User: The target is an SCP2 domain-containing protein from Candidatus Lokiarchaeota.

Target sequence: MAVKILSEEWVKEFGKAINNNPAYKEAAAWWTGDMLVHVEPSGPLDHDVKFFLGLHKGECTGTHIIKEGDNPECEFILAGPYDNFVKVAKGELDTIQGVMSGKLKLTGNMAKLMRATRAAQEIVNSLQNIDTEFL

Starting nanobody, numbered sequentially along the chain: ELQLVESGGGLVQAGGSLTVSCAASGFTISDYLMHWSRQAPGKERELVATILSDGTTYYADTVKGRFTISRDNAKNTLYLQMNSLKPEDTAMYYCARDKEGSDEPTYWGQGTQVTVSG

Reply: Every gain, loss or lack of change described here is computed rather than measured, as are the structures.

User: What does S102F, in the binder's CDR3, do?

Reply: Predicted affinity decreases sharply. The serine only grazes target W30 and R115, while the phenylalanine variant makes a backbone hydrogen bond to R115. The contacts do not explain the loss, though a large ring may be hard to accommodate in this loop. The starting sequence remains the working design.

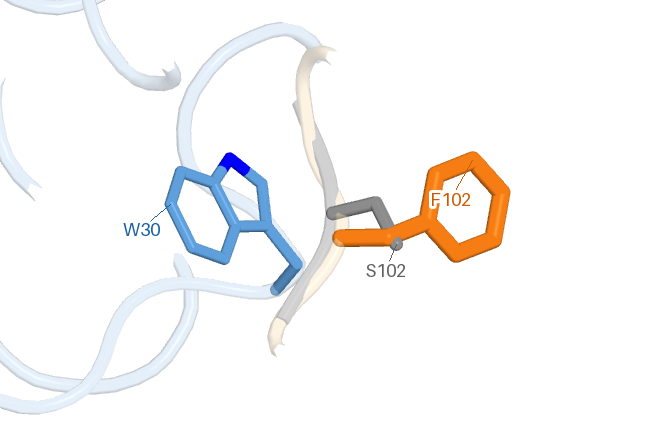
Binder substitution S102F near target W30, with the old side chain in gray, the new one in orange and target residues in blue. Dashes in these pictures mark polar contacts in a single prediction; the text follows the consensus of the predictions, so the two can differ.

User: What about Y58L in CDR2?

Reply: This variant scores about level with the working design and is not kept. The tyrosine lies against target D94, I96, Q97, M100 and M114, of which leucine retains only M100. Binder Y59 also loses its backbone hydrogen bond to target Q97. New hydrogen bonds from binder E100 to target T117 and the R118 backbone may offset these losses.

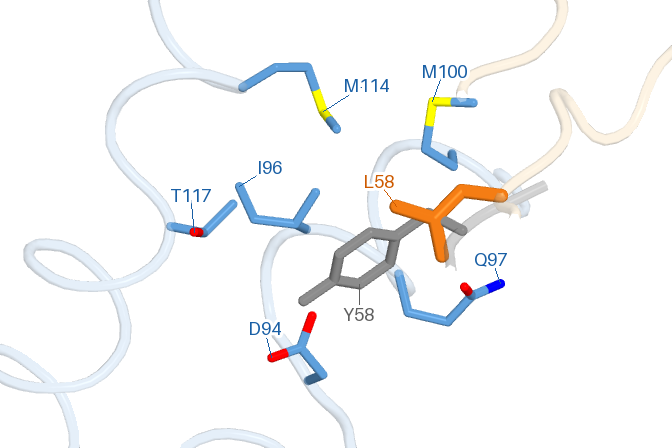
Y58L with target D94, I96, Q97, M100, M114 and T117.

User: How does G101F in CDR3 fare?

Reply: Its predicted affinity is lower. The glycine forms a backbone-to-backbone hydrogen bond with target R115. Phenylalanine preserves that bond and adds contact with target R118, so the cost may lie in the loop itself, since glycine allows backbone shapes that other residues adopt less easily.

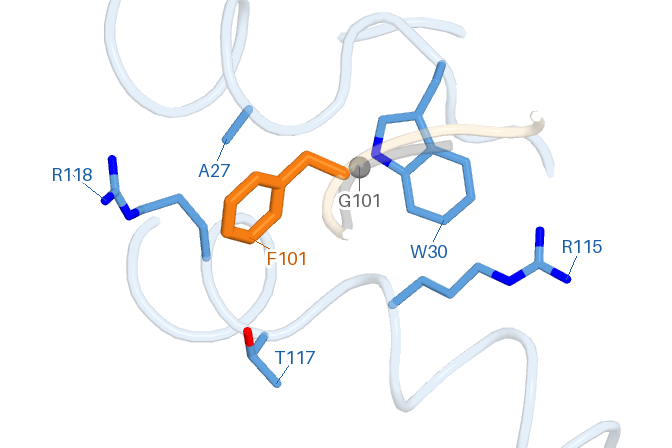
G101F with target A27, W30, R115, T117 and R118.

User: And T50M in CDR2?

Reply: Predicted affinity increases, and this variant becomes the working design. Both threonine and methionine rest against target M114, so the partner is unchanged. A longer, flexible, nonpolar side chain plausibly fits that hydrophobic surface better than a short, branched one bearing a hydroxyl.

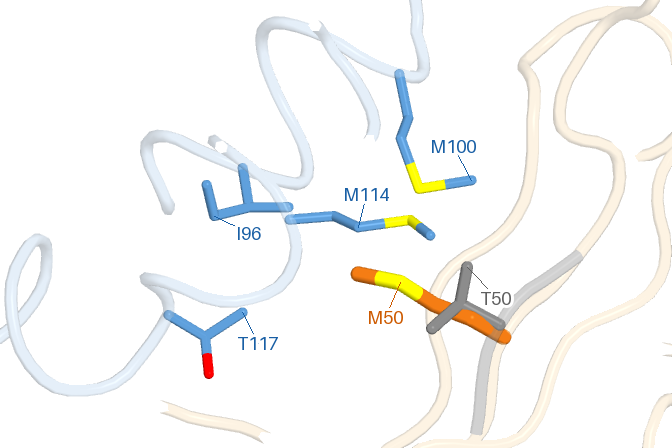
T50M with target I96, M100, M114 and T117.

User: With M50 in place, what does G101W do in CDR3?

Reply: It scores far below the working design. Tryptophan reaches target W30 and R118, but the glycine's main-chain hydrogen bond with target R115 is gone. As with phenylalanine, extra contact seems a poor trade for glycine's small size and freedom.

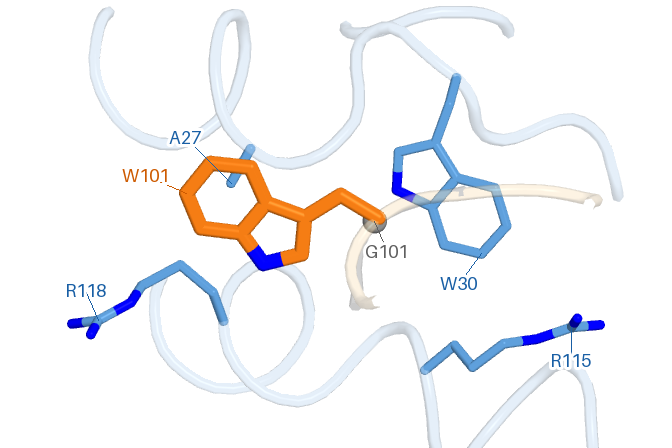
G101W with target A27, W30, R115 and R118.

User: What happens with tryptophan one position along, S102W?

Reply: Predicted affinity is much lower. In the working design, S102 has a backbone hydrogen bond to target R115. The variant cannot be placed reliably on the target, so its contacts are unknown, although the result fits the idea that this position has trouble with bulk.

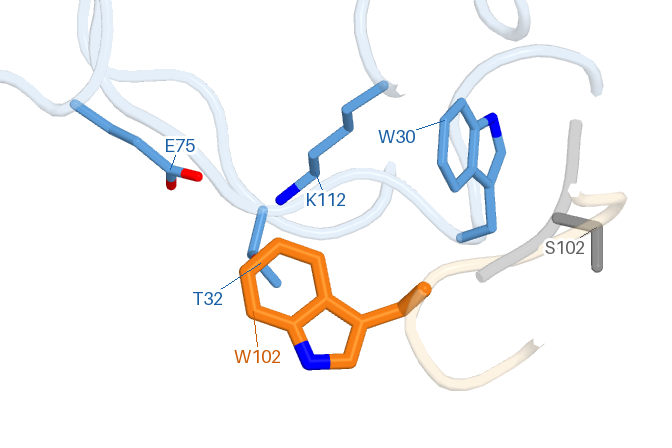
S102W laid onto the working design's pose, with target W30, T32, E75 and K112.

User: And S102Y at the same site?

Reply: The variant scores below the working design, so serine stays. Tyrosine retains the backbone hydrogen bond to target R115, leaving no lost contact to blame. All three aromatic residues fare worse than serine here, which suggests that the loop prefers a small side chain.

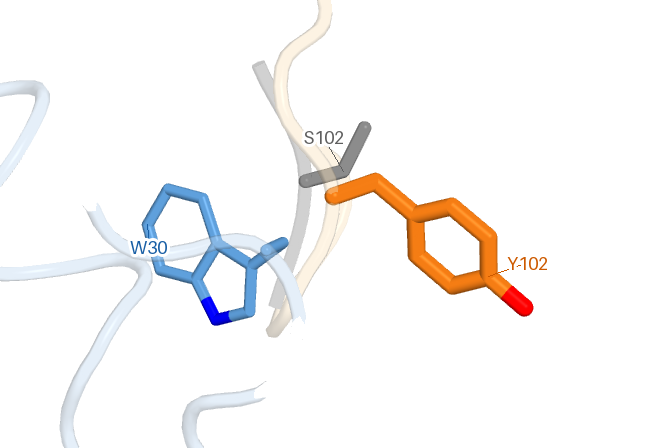
S102Y beside target W30.

User: What is the effect of E100T, also in CDR3?

Reply: There is a large decrease in predicted affinity. The binder's glutamate hydrogen bonds to target T117, whereas threonine makes only glancing contact with target R115 and T117. Threonine is probably too short to make the same bond, and it also removes a negative charge near the target's arginines.

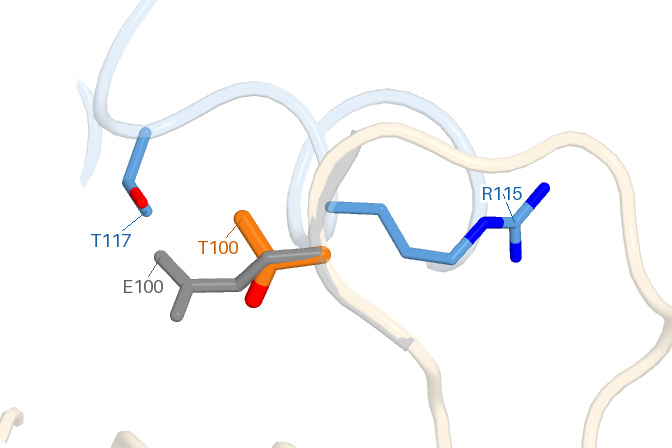
E100T with target R115 and T117.

User: How does L52A in CDR2 compare?

Reply: Predicted affinity is lower than for the working design. Leucine sits against target T117, while alanine has no lasting contact with the target. Elsewhere, binder Y58 loses its packing against target D94, and binder E104 gains a backbone hydrogen bond to target R115. The leucine's reach appears useful for covering this part of the target helix.

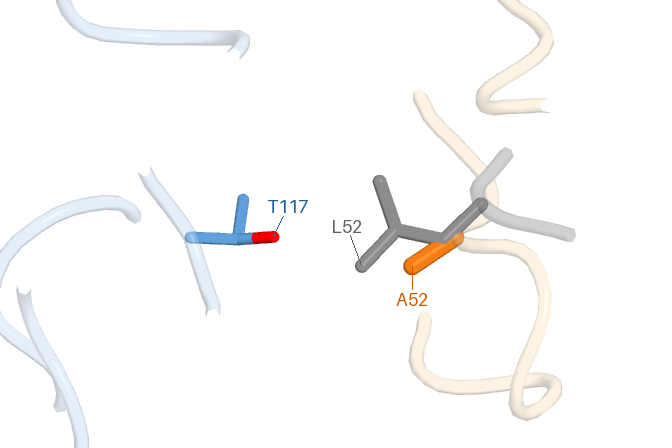
L52A beside target T117.

User: What does Y58Q do in the same loop?

Reply: Predicted affinity decreases. In the working design, the tyrosine hydrogen bonds to target D94 and presses against D94, I96, Q97 and M100. Glutamine keeps the D94 bond and the Q97 contact, and adds a bond to the Q97 backbone, but it leaves target I96 and M100. Covering those nonpolar side chains seems to matter more than adding a polar bond.

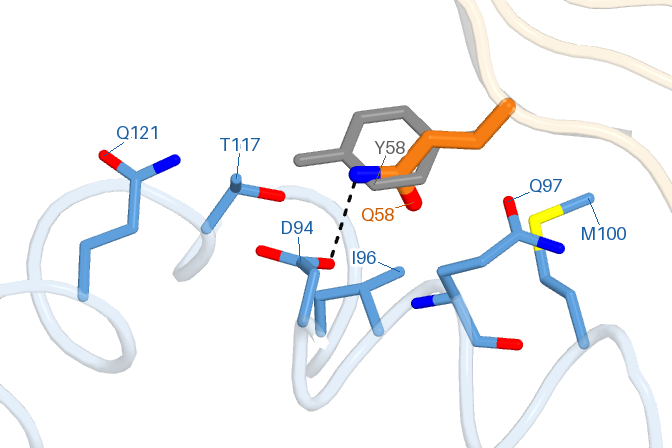
Y58Q with target D94, I96, Q97, M100, T117 and Q121.

User: What about D98V in CDR3?

Reply: This variant scores far below the working design. The aspartate both lies against target R115 and forms a salt bridge with it. Valine still touches the arginine but cannot pair with its charge, which is the likely cause. Target R115 picks up a backbone hydrogen bond from binder E104 and a hydrogen bond from binder T106, apparently without making up the difference.

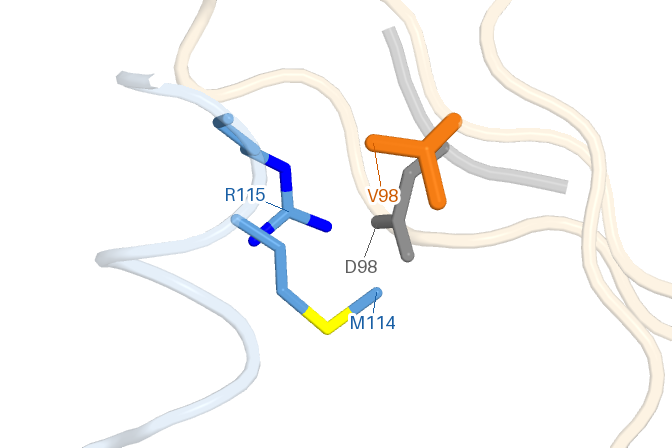
D98V with target M114 and R115.

User: And D103E, further along CDR3?

Reply: Predicted affinity is essentially unchanged, and D103 stays. Either acid rests on target W30. The longer glutamate adds a salt bridge with target K112, and binder E100 gains a hydrogen bond to the target T117 backbone. These bring no clear benefit, perhaps because pairing flexible charged groups costs them mobility and contact with water.

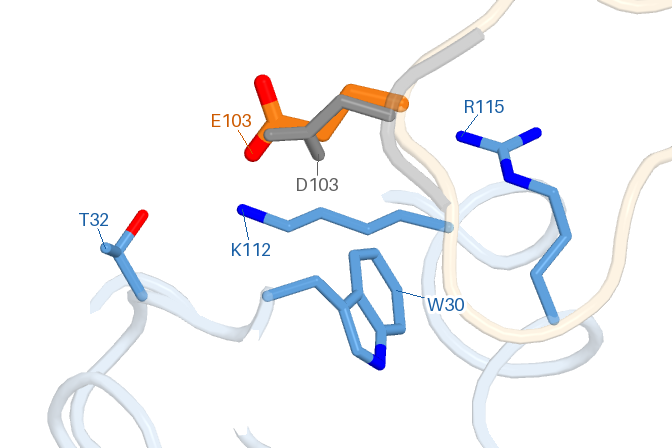
D103E with target W30, T32, K112 and R115.

User: How does Y58M in CDR2 turn out?

Reply: Predicted affinity is higher, so Y58M joins T50M in the working design. Methionine gives up the tyrosine's hydrogen bond and packing with target D94 but keeps target I96, Q97 and M100. Binder D61 also regains a main-chain hydrogen bond with target M100, seen in the starting design. A flexible nonpolar chain seems to suit this helix: methionine covers both I96 and M100, whereas leucine reaches only M100 and glutamine neither.

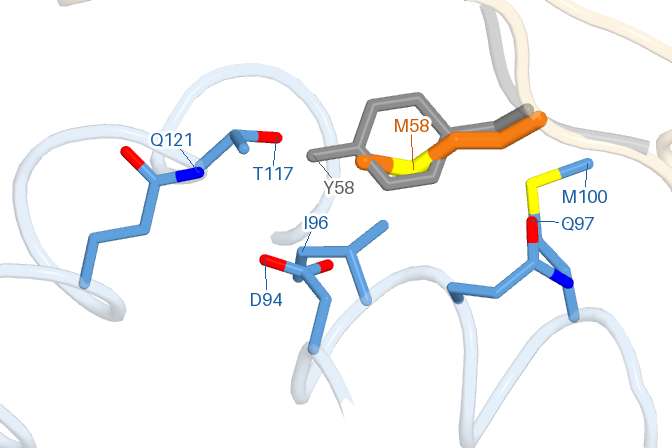
Y58M with target D94, I96, Q97, M100, T117 and Q121.

User: On that background, what does E104Y in CDR3 do?

Reply: It scores about the same as the working design and is not carried forward. Glutamate and tyrosine each only brush target R115. The side chain probably lies too far out for its charge or size to matter much.

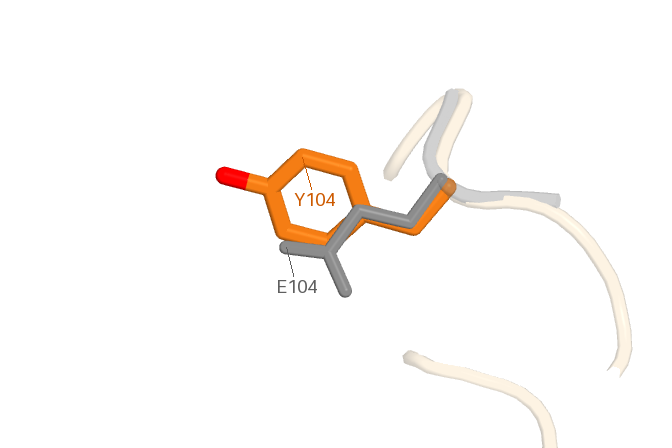
E104Y, with no target residue near enough to be drawn.

User: What about G101Y in that loop?

Reply: Predicted affinity decreases steeply. Tyrosine holds on to the glycine's backbone bond with target R115 and adds contact with target R118, just as phenylalanine does. The contacts alone do not account for the drop, and strain or crowding in the loop is again a reasonable guess.

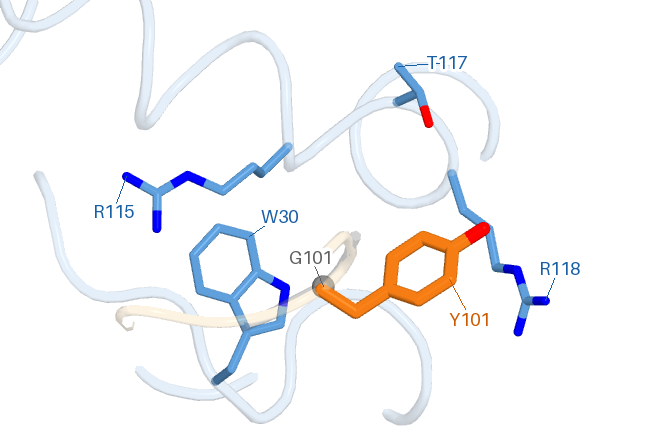
G101Y with target W30, R115, T117 and R118.

User: And G101W, now that the binder has both M50 and M58?

Reply: Its predicted affinity is far lower here too. Tryptophan lies against target W30 and R118, and this time the glycine's backbone bond with target R115 survives. Losing that bond therefore cannot be the general explanation at this position. What the variants share is a bulky ring in place of glycine.

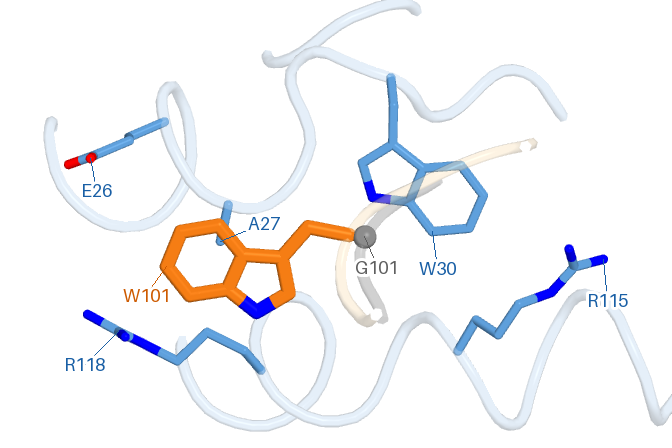
G101W with target E26, A27, W30, R115 and R118.

User: Which design is best overall?

Reply: The one carrying T50M and Y58M, both in CDR2. Its predicted affinity is far higher than that of the starting nanobody, and its interface is modelled with confidence.

Final sequence: ELQLVESGGGLVQAGGSLTVSCAASGFTISDYLMHWSRQAPGKERELVAMILSDGTTMYADTVKGRFTISRDNAKNTLYLQMNSLKPEDTAMYYCARDKEGSDEPTYWGQGTQVTVSG

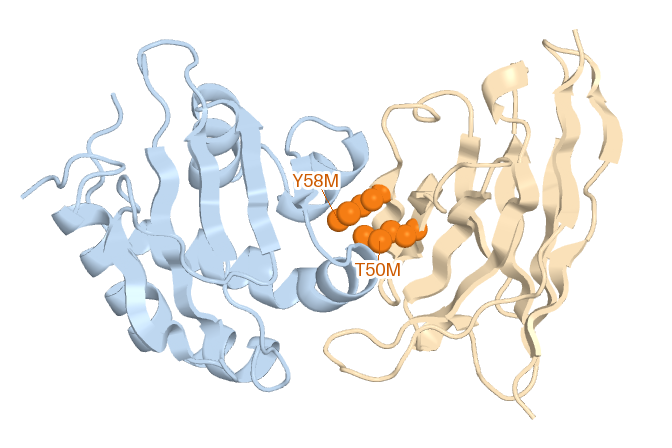
The whole final complex, with the target in pale blue, the binder in pale orange and the substituted side chains M50 and M58 as orange spheres.

User: What does this target want from a binder?

Reply: The predictions favor nonpolar side chains with enough reach to cover the target's helical patch of I96, M100, M110 and M114. Methionine suits binder positions 50 and 58, with M50 meeting target M100 and M114 in the final model and M58 meeting target I96, Q97 and M100. Binder L52 extends the cover to target T117. Binder L33, H35 and L47 also contact the patch, and Y59 and D61 add backbone hydrogen bonds, though no variant tests these five.

Around target R115, the predictions favor a CDR3 of acidic and small residues: D98 for the salt bridge, E100 within reach of target T117, and G101 and S102 for backbone hydrogen bonds to R115. Binder positions 103 and 104 each tolerate the one substitution tried, without gain. The changes predicted to be worth avoiding are aromatic rings at binder positions 101 and 102, loss of the acid at 98 or 100, trimming 52 to alanine, and a polar glutamine at 58.